How does a small helical protein hold on to a surface where exposed aromatic rings sit among charged side chains and loop backbone? Nonpolar groups favor burial, but polar groups give up water at a cost unless they find new partners.

Our target is 6,7-dimethyl-8-ribityllumazine synthase from Lawsonia intracellularis: MGQLNVIEGHYDASGLRFAILASRFNDFVVDRLISGSIDCILRHGGTKENITIVRVAGAMELPLVCKKLSLTSKFDGIIILGAIIRGSTPHFDYVASEATKGVVNVSLQTDVPIGFGVLTTDTIEQAIERAGSKAGNKGSDATLAVLESIRVIQKIS

The starting design is an 88-residue minibinder: GPLMTDEEFDRLEAQLADFDEEARRIMSEVLASLRRQRDYIREARRSGTMSPARLELLEEQYRDTVANALRLQRKFAERARRRRRRRQ

Predicted complex (target, then binder):
Amino acid sequence: MGQLNVIEGHYDASGLRFAILASRFNDFVVDRLISGSIDCILRHGGTKENITIVRVAGAMELPLVCKKLSLTSKFDGIIILGAIIRGSTPHFDYVASEATKGVVNVSLQTDVPIGFGVLTTDTIEQAIERAGSKAGNKGSDATLAVLESIRVIQKIS
Amino acid sequence: GPLMTDEEFDRLEAQLADFDEEARRIMSEVLASLRRQRDYIREARRSGTMSPARLELLEEQYRDTVANALRLQRKFAERARRRRRRRQ
């Protein structure tokens, strides 16, 4: 890479302010995702007083509240967390897709990095597994992506 | 659809005594979460802060999650029965 111009980030969370926007539905899983996100921030030099947790009913509320949070200019990064477990009706698949598309649209219109940590699984067991502490945690993974993006964007500016 | 009563939750929680430790921990967390979600839906209905259409969708999701939890609990109960038979 010595002959190429390369912009890379890092994971230092010190001095950064975060919003964790998490749906209430399936909170036994979502609470683990929140814990994974908080732990990730703290391990990388962040502090609890710079983390704001915002709860909403479900995935339908995520895009609008995310946009509102991004417009406050109070946060350096936003982590979106939720869990959707398949049921007998297809309406939940539509809700999950529309929530995802809505958050992506907000992310293209804001300078604030947004991490997407919404699980979609077929079973409760799968959701618990993907919100674990050792085998991986989607909340932690979404947070790492935000940490890196913040530092990349800072170097572009 | 009908939300689960405290008596129904109590009956399901009582069944956990025969489960292995991991199954007991998982089902305890799942049942507690369902109880909290029931309470959230009741409050949203009482307060009138959520549209009827949104409440209906939330209740549908709740019913699906209850069904998934009951299926998981049946799976753990069968596992516990097999372990008892092997020991006898």

All structures and binding outcomes here are computed by a model, and none is measured. Each mutant is built from and compared with the template, the best design so far. Changes are always in the binder.

## D64M

What happens when D64M puts methionine into helix 3?

Prediction: Affinity stays about level, so the template stands. The aspartate hydrogen-bonds to the target's S88, whereas methionine lies against target T89 and F92. Nonpolar contact may make up for the lost bonding.

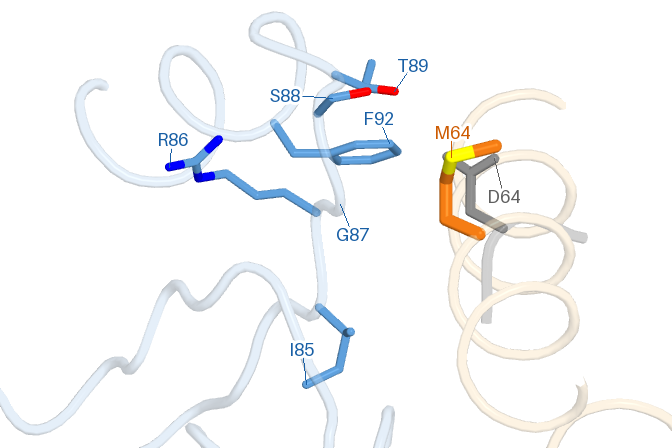
D64M near target I85 to T89 and F92, with the old side chain gray, the new one orange and target residues blue. Only one of the repeated predictions is pictured each time, with dashes for its possible hydrogen bonds; the text counts only contacts that most of the models share.

## R11A

Does R11A, in helix 1, make a difference?

Prediction: Affinity is essentially unchanged, and R11 stays. Neither side chain keeps steady contact with the target.

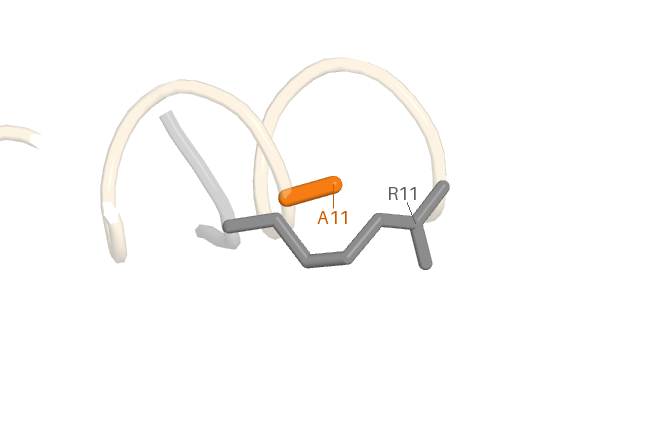
R11A, with no target residue close enough to draw.

## R36Q

What does R36Q do in helix 2?

Prediction: Affinity decreases, and the change is dropped. Arginine forms a salt bridge with the target's D27, which neutral glutamine only grazes. The charge pairing probably matters.

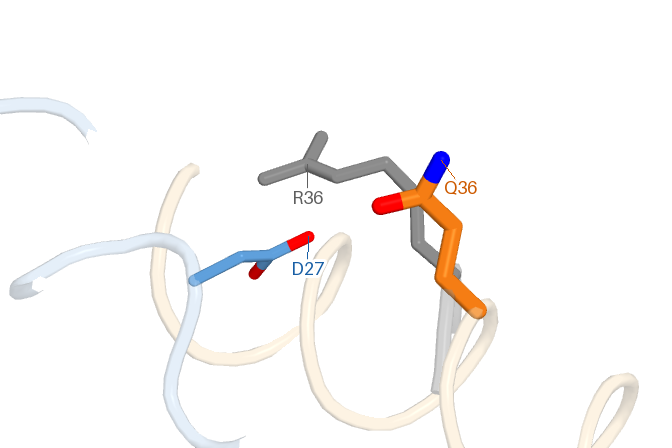
R36Q beside target D27.

## M50Q

How does the loop change M50Q fare?

Prediction: Affinity goes down, so M50 remains. Methionine merely brushes the target's A57, and glutamine has no steady partner. So faint a contact does not explain the result.

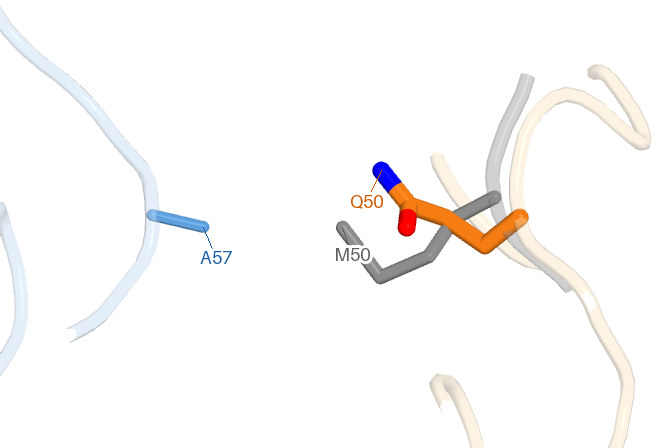
M50Q beside target A57.

## E29W and Q61Y

What comes of adding aromatics with E29W in helix 2 and Q61Y in helix 3?

Prediction: Affinity hardly moves, and neither is kept. Tryptophan rests against the target's R32, replacing glutamate's salt bridge. Tyrosine retains glutamine's contact with target F25, leaves F92, and hydrogen-bonds to N26 and the I85 backbone. Gains and losses may cancel.

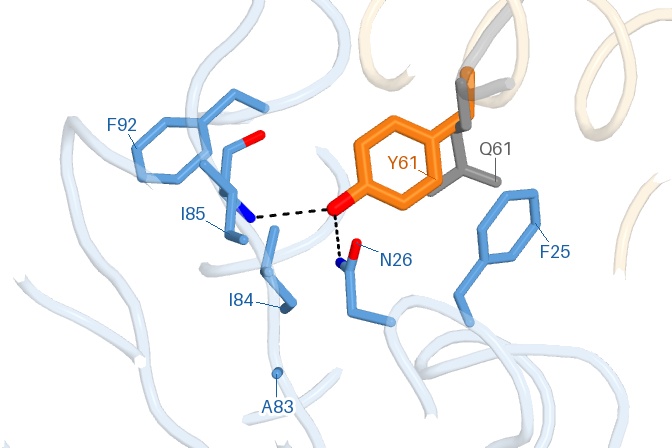
Q61Y among target F25, N26, A83 to I85 and F92.

## Q37M

And Q37M, in helix 2?

Prediction: Affinity increases, making this mutant the template. Glutamine touches the target's F25, while methionine reaches R24 as well. Its flexible, nonpolar chain likely suits the aromatic ring better than an amide does. Binder S33 also gains a hydrogen bond to the backbone of target D27.

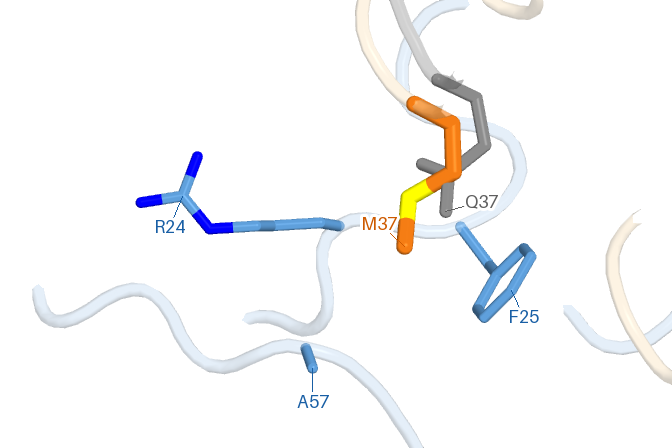
Q37M near target R24, F25 and A57.

## S33Y

What follows from enlarging a helix 2 serine with S33Y?

Prediction: Affinity is about the same, so serine stays. Serine hydrogen-bonds to the target's D27 and touches F28. Tyrosine spreads across target F25 to F28 and bonds to the N26 backbone instead. Binder V30 loses target I124, however, which may help offset the broader coverage.

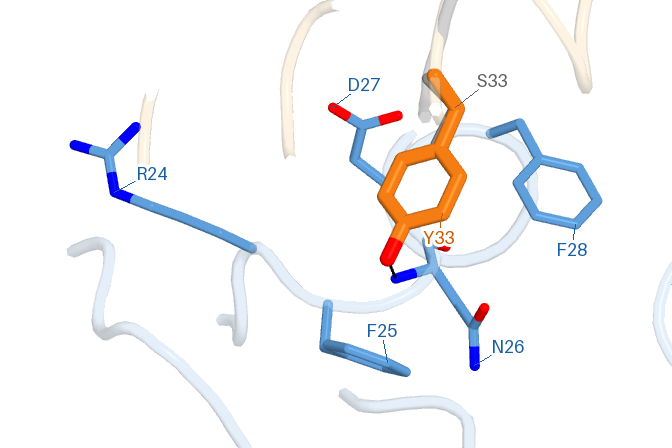
S33Y alongside target R24 to F28.

## D64N

How does removing a charge with D64N play out?

Prediction: Affinity holds steady, and the template does too. Asparagine remains against the target's G87 but loses the bond to the S88 backbone. New hydrogen bonds, from binder E60 to target T89 and binder T65 to target N26, may compensate.

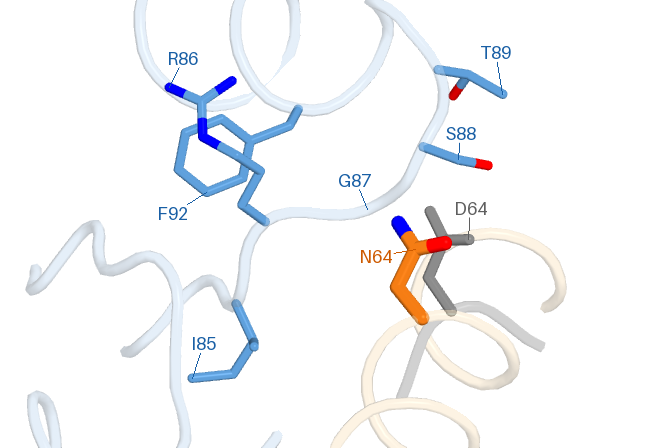
D64N near target I85 to T89 and F92.

## Y40V and A67S

What about Y40V in helix 2 together with A67S in helix 3?

Prediction: Affinity increases, and both changes enter the template. Valine keeps tyrosine's contacts with the target's R24 and A57 and adds F25, which binder I41 now touches too. Serine just skims target S88, where alanine has no steady contact. A smaller side chain at 40 may let the helix settle around the F25 ring, but neither change is tested alone.

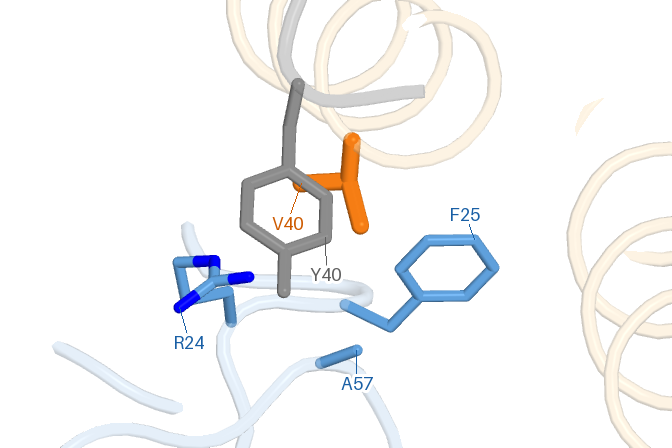
Y40V near target R24, F25 and A57.

## D64E

What does one extra methylene, D64E, do?

Prediction: Affinity decreases, so aspartate stays. In this template it nestles along the target's R86, G87 and T89, hydrogen-bonding to the S88 backbone and to T89. Glutamate retains only G87, and binder L57 loses target M60 and Y94. The longer chain may misplace the carboxylate without supplying the nonpolar contact that methionine offers.

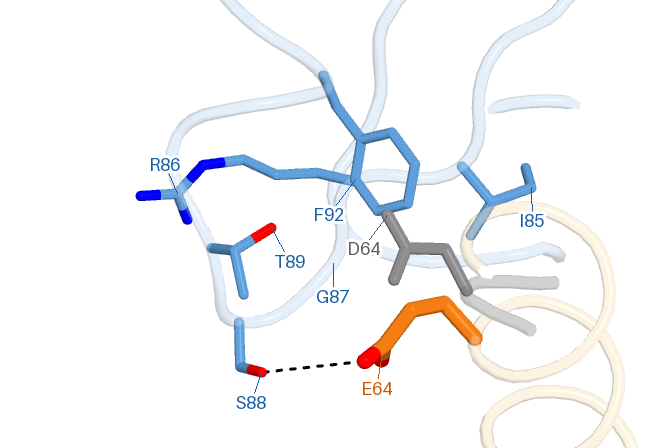
D64E near target I85 to T89 and F92.

## M37T and L57F

How does M37T in helix 2 combine with L57F in helix 3?

Prediction: Affinity decreases sharply, and both are discarded. Threonine keeps methionine's contact with the target's F25 but not N26. Phenylalanine gives up leucine's contacts with target M60 and Y94, touching H91 and V95 instead. Shorter reach at 37, a rigid ring at 57, or both could be responsible.

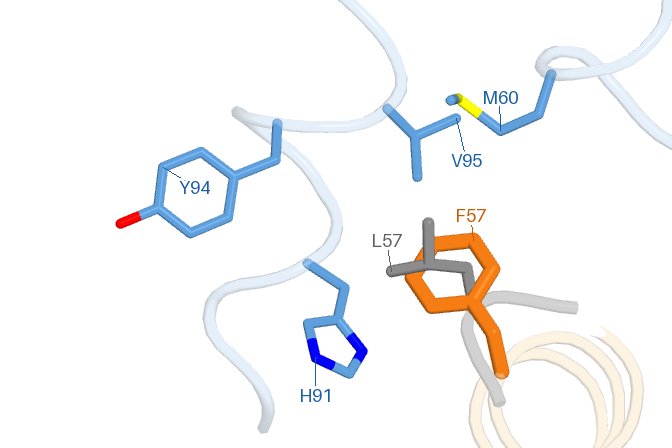
L57F among target M60, H91, Y94 and V95.

## E60F and K75I

What if E60F and K75I make two charged helix 3 positions nonpolar?

Prediction: Affinity shows little change, and the template stands. Phenylalanine covers the target's T89 and H91 as glutamate does, minus the hydrogen bond to H91. Isoleucine loses lysine's salt bridge with target E125. A new bond from binder S67 to the target's S88 backbone may partly compensate.

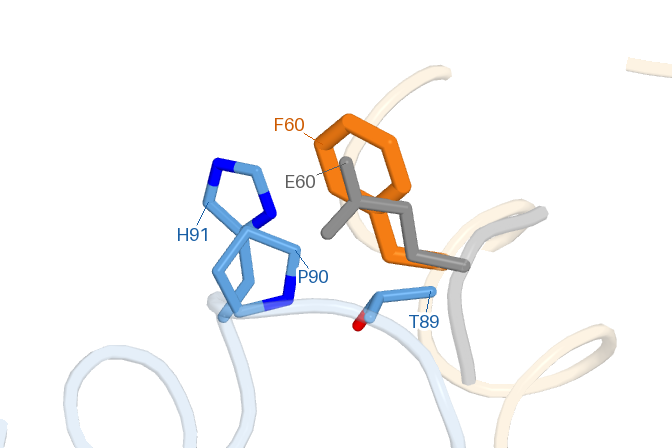
E60F beside target T89, P90 and H91.

## R71V and L72K

Where does shifting a positive charge along helix 3, with R71V and L72K, lead?

Prediction: Affinity falls, so neither is adopted. Valine loses arginine's contact with the target's T123 and its salt bridge to E125. Lysine pairs with target E125 but abandons leucine's contact with I124, and binder K75 loses its own bridge. The new charge seems a poor substitute for that arrangement.

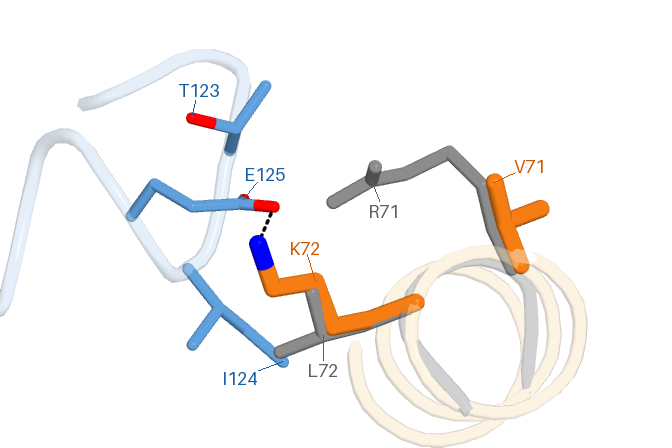
R71V and L72K near target T123, I124 and E125.

## V40P and D64Y

What is the effect of V40P with D64Y?

Prediction: There is a large decrease in affinity, and the template is retained. Proline loses valine's contacts with the target's R24 and F25, scarcely reaches A57, and may distort helix 2. Tyrosine trades aspartate's loop hydrogen bonds for contact with target F92. Either change could account for the drop.

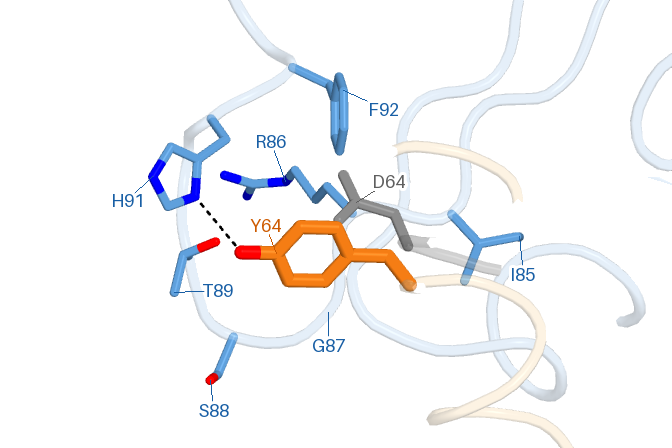
D64Y near target I85 to T89, H91 and F92.

## S33L and L72M

How do S33L and L72M fare together?

Prediction: Affinity decreases steeply, and both are set aside. The model cannot place this mutant reliably, so its contacts are unknown. Leucine cannot make serine's side-chain hydrogen bonds to the target's D27, and methionine may fit target I124 and E125 differently. Bulk at 33 is a doubtful explanation by itself, since tyrosine is tolerated in an earlier template.

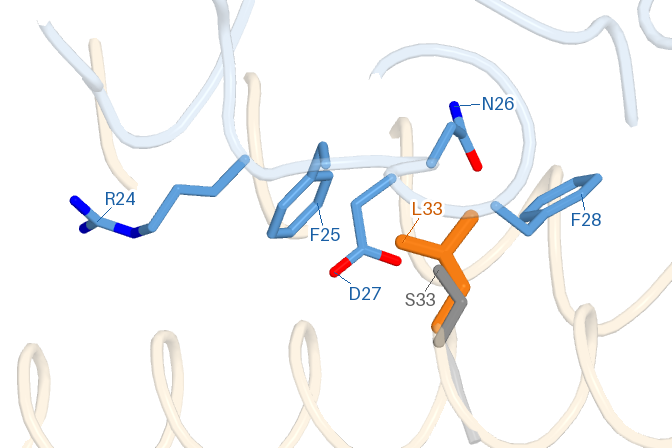
S33L near target R24 to F28, with the mutant laid onto the template's pose.

## N68T

What does N68T do in helix 3?

Prediction: Affinity decreases, and asparagine stays. Its amide hydrogen-bonds to the backbone of the target's R86, D122 and I124, while the side chain also touches I85 and T123. Threonine keeps only a contact with target I124, probably because it is too short to bridge these segments.

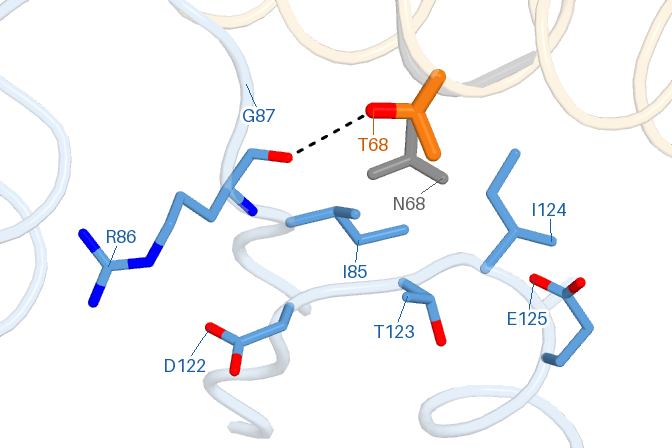
N68T among target I85 to G87 and D122 to E125.

## What this target wants

The best design carries Q37M, Y40V and A67S: GPLMTDEEFDRLEAQLADFDEEARRIMSEVLASLRRMRDVIREARRSGTMSPARLELLEEQYRDTVSNALRLQRKFAERARRRRRRRQ

Its predicted affinity is far higher than the starting design's, and its interface is modelled with confidence.

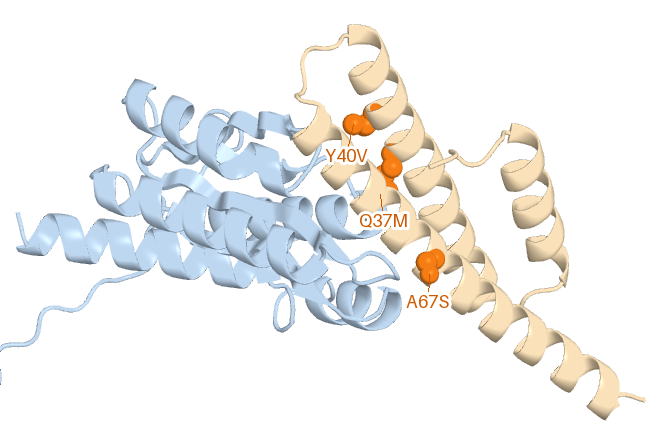
The final complex, with the target pale blue, the binder pale orange and side chains that differ from the start as orange spheres.

The predictions favor nonpolar side chains around the target's F25: methionine at binder position 37 and, on evidence from a paired change, valine at 40, supported by I41 and L58. Binder L57 meets target M60 and Y94, while V30 and L72 flank target I124.

Among polar positions, they favor asparagine at binder 68 for backbone hydrogen bonds and arginine at 36 opposite target D27. Binder R71 and K75 pair with target E125, though K75 appears replaceable in combination with E60F. Aspartate at 64 fits the target's loop from R86 to T89, although methionine and asparagine do about as well in earlier templates. Serine or tyrosine serves at 33.

The predictions argue against glutamine at binder 36 or 50, glutamate at 64 and threonine at 68. The largest predicted losses come from M37T with L57F, V40P with D64Y, and S33L with L72M, where neither partner can be singled out.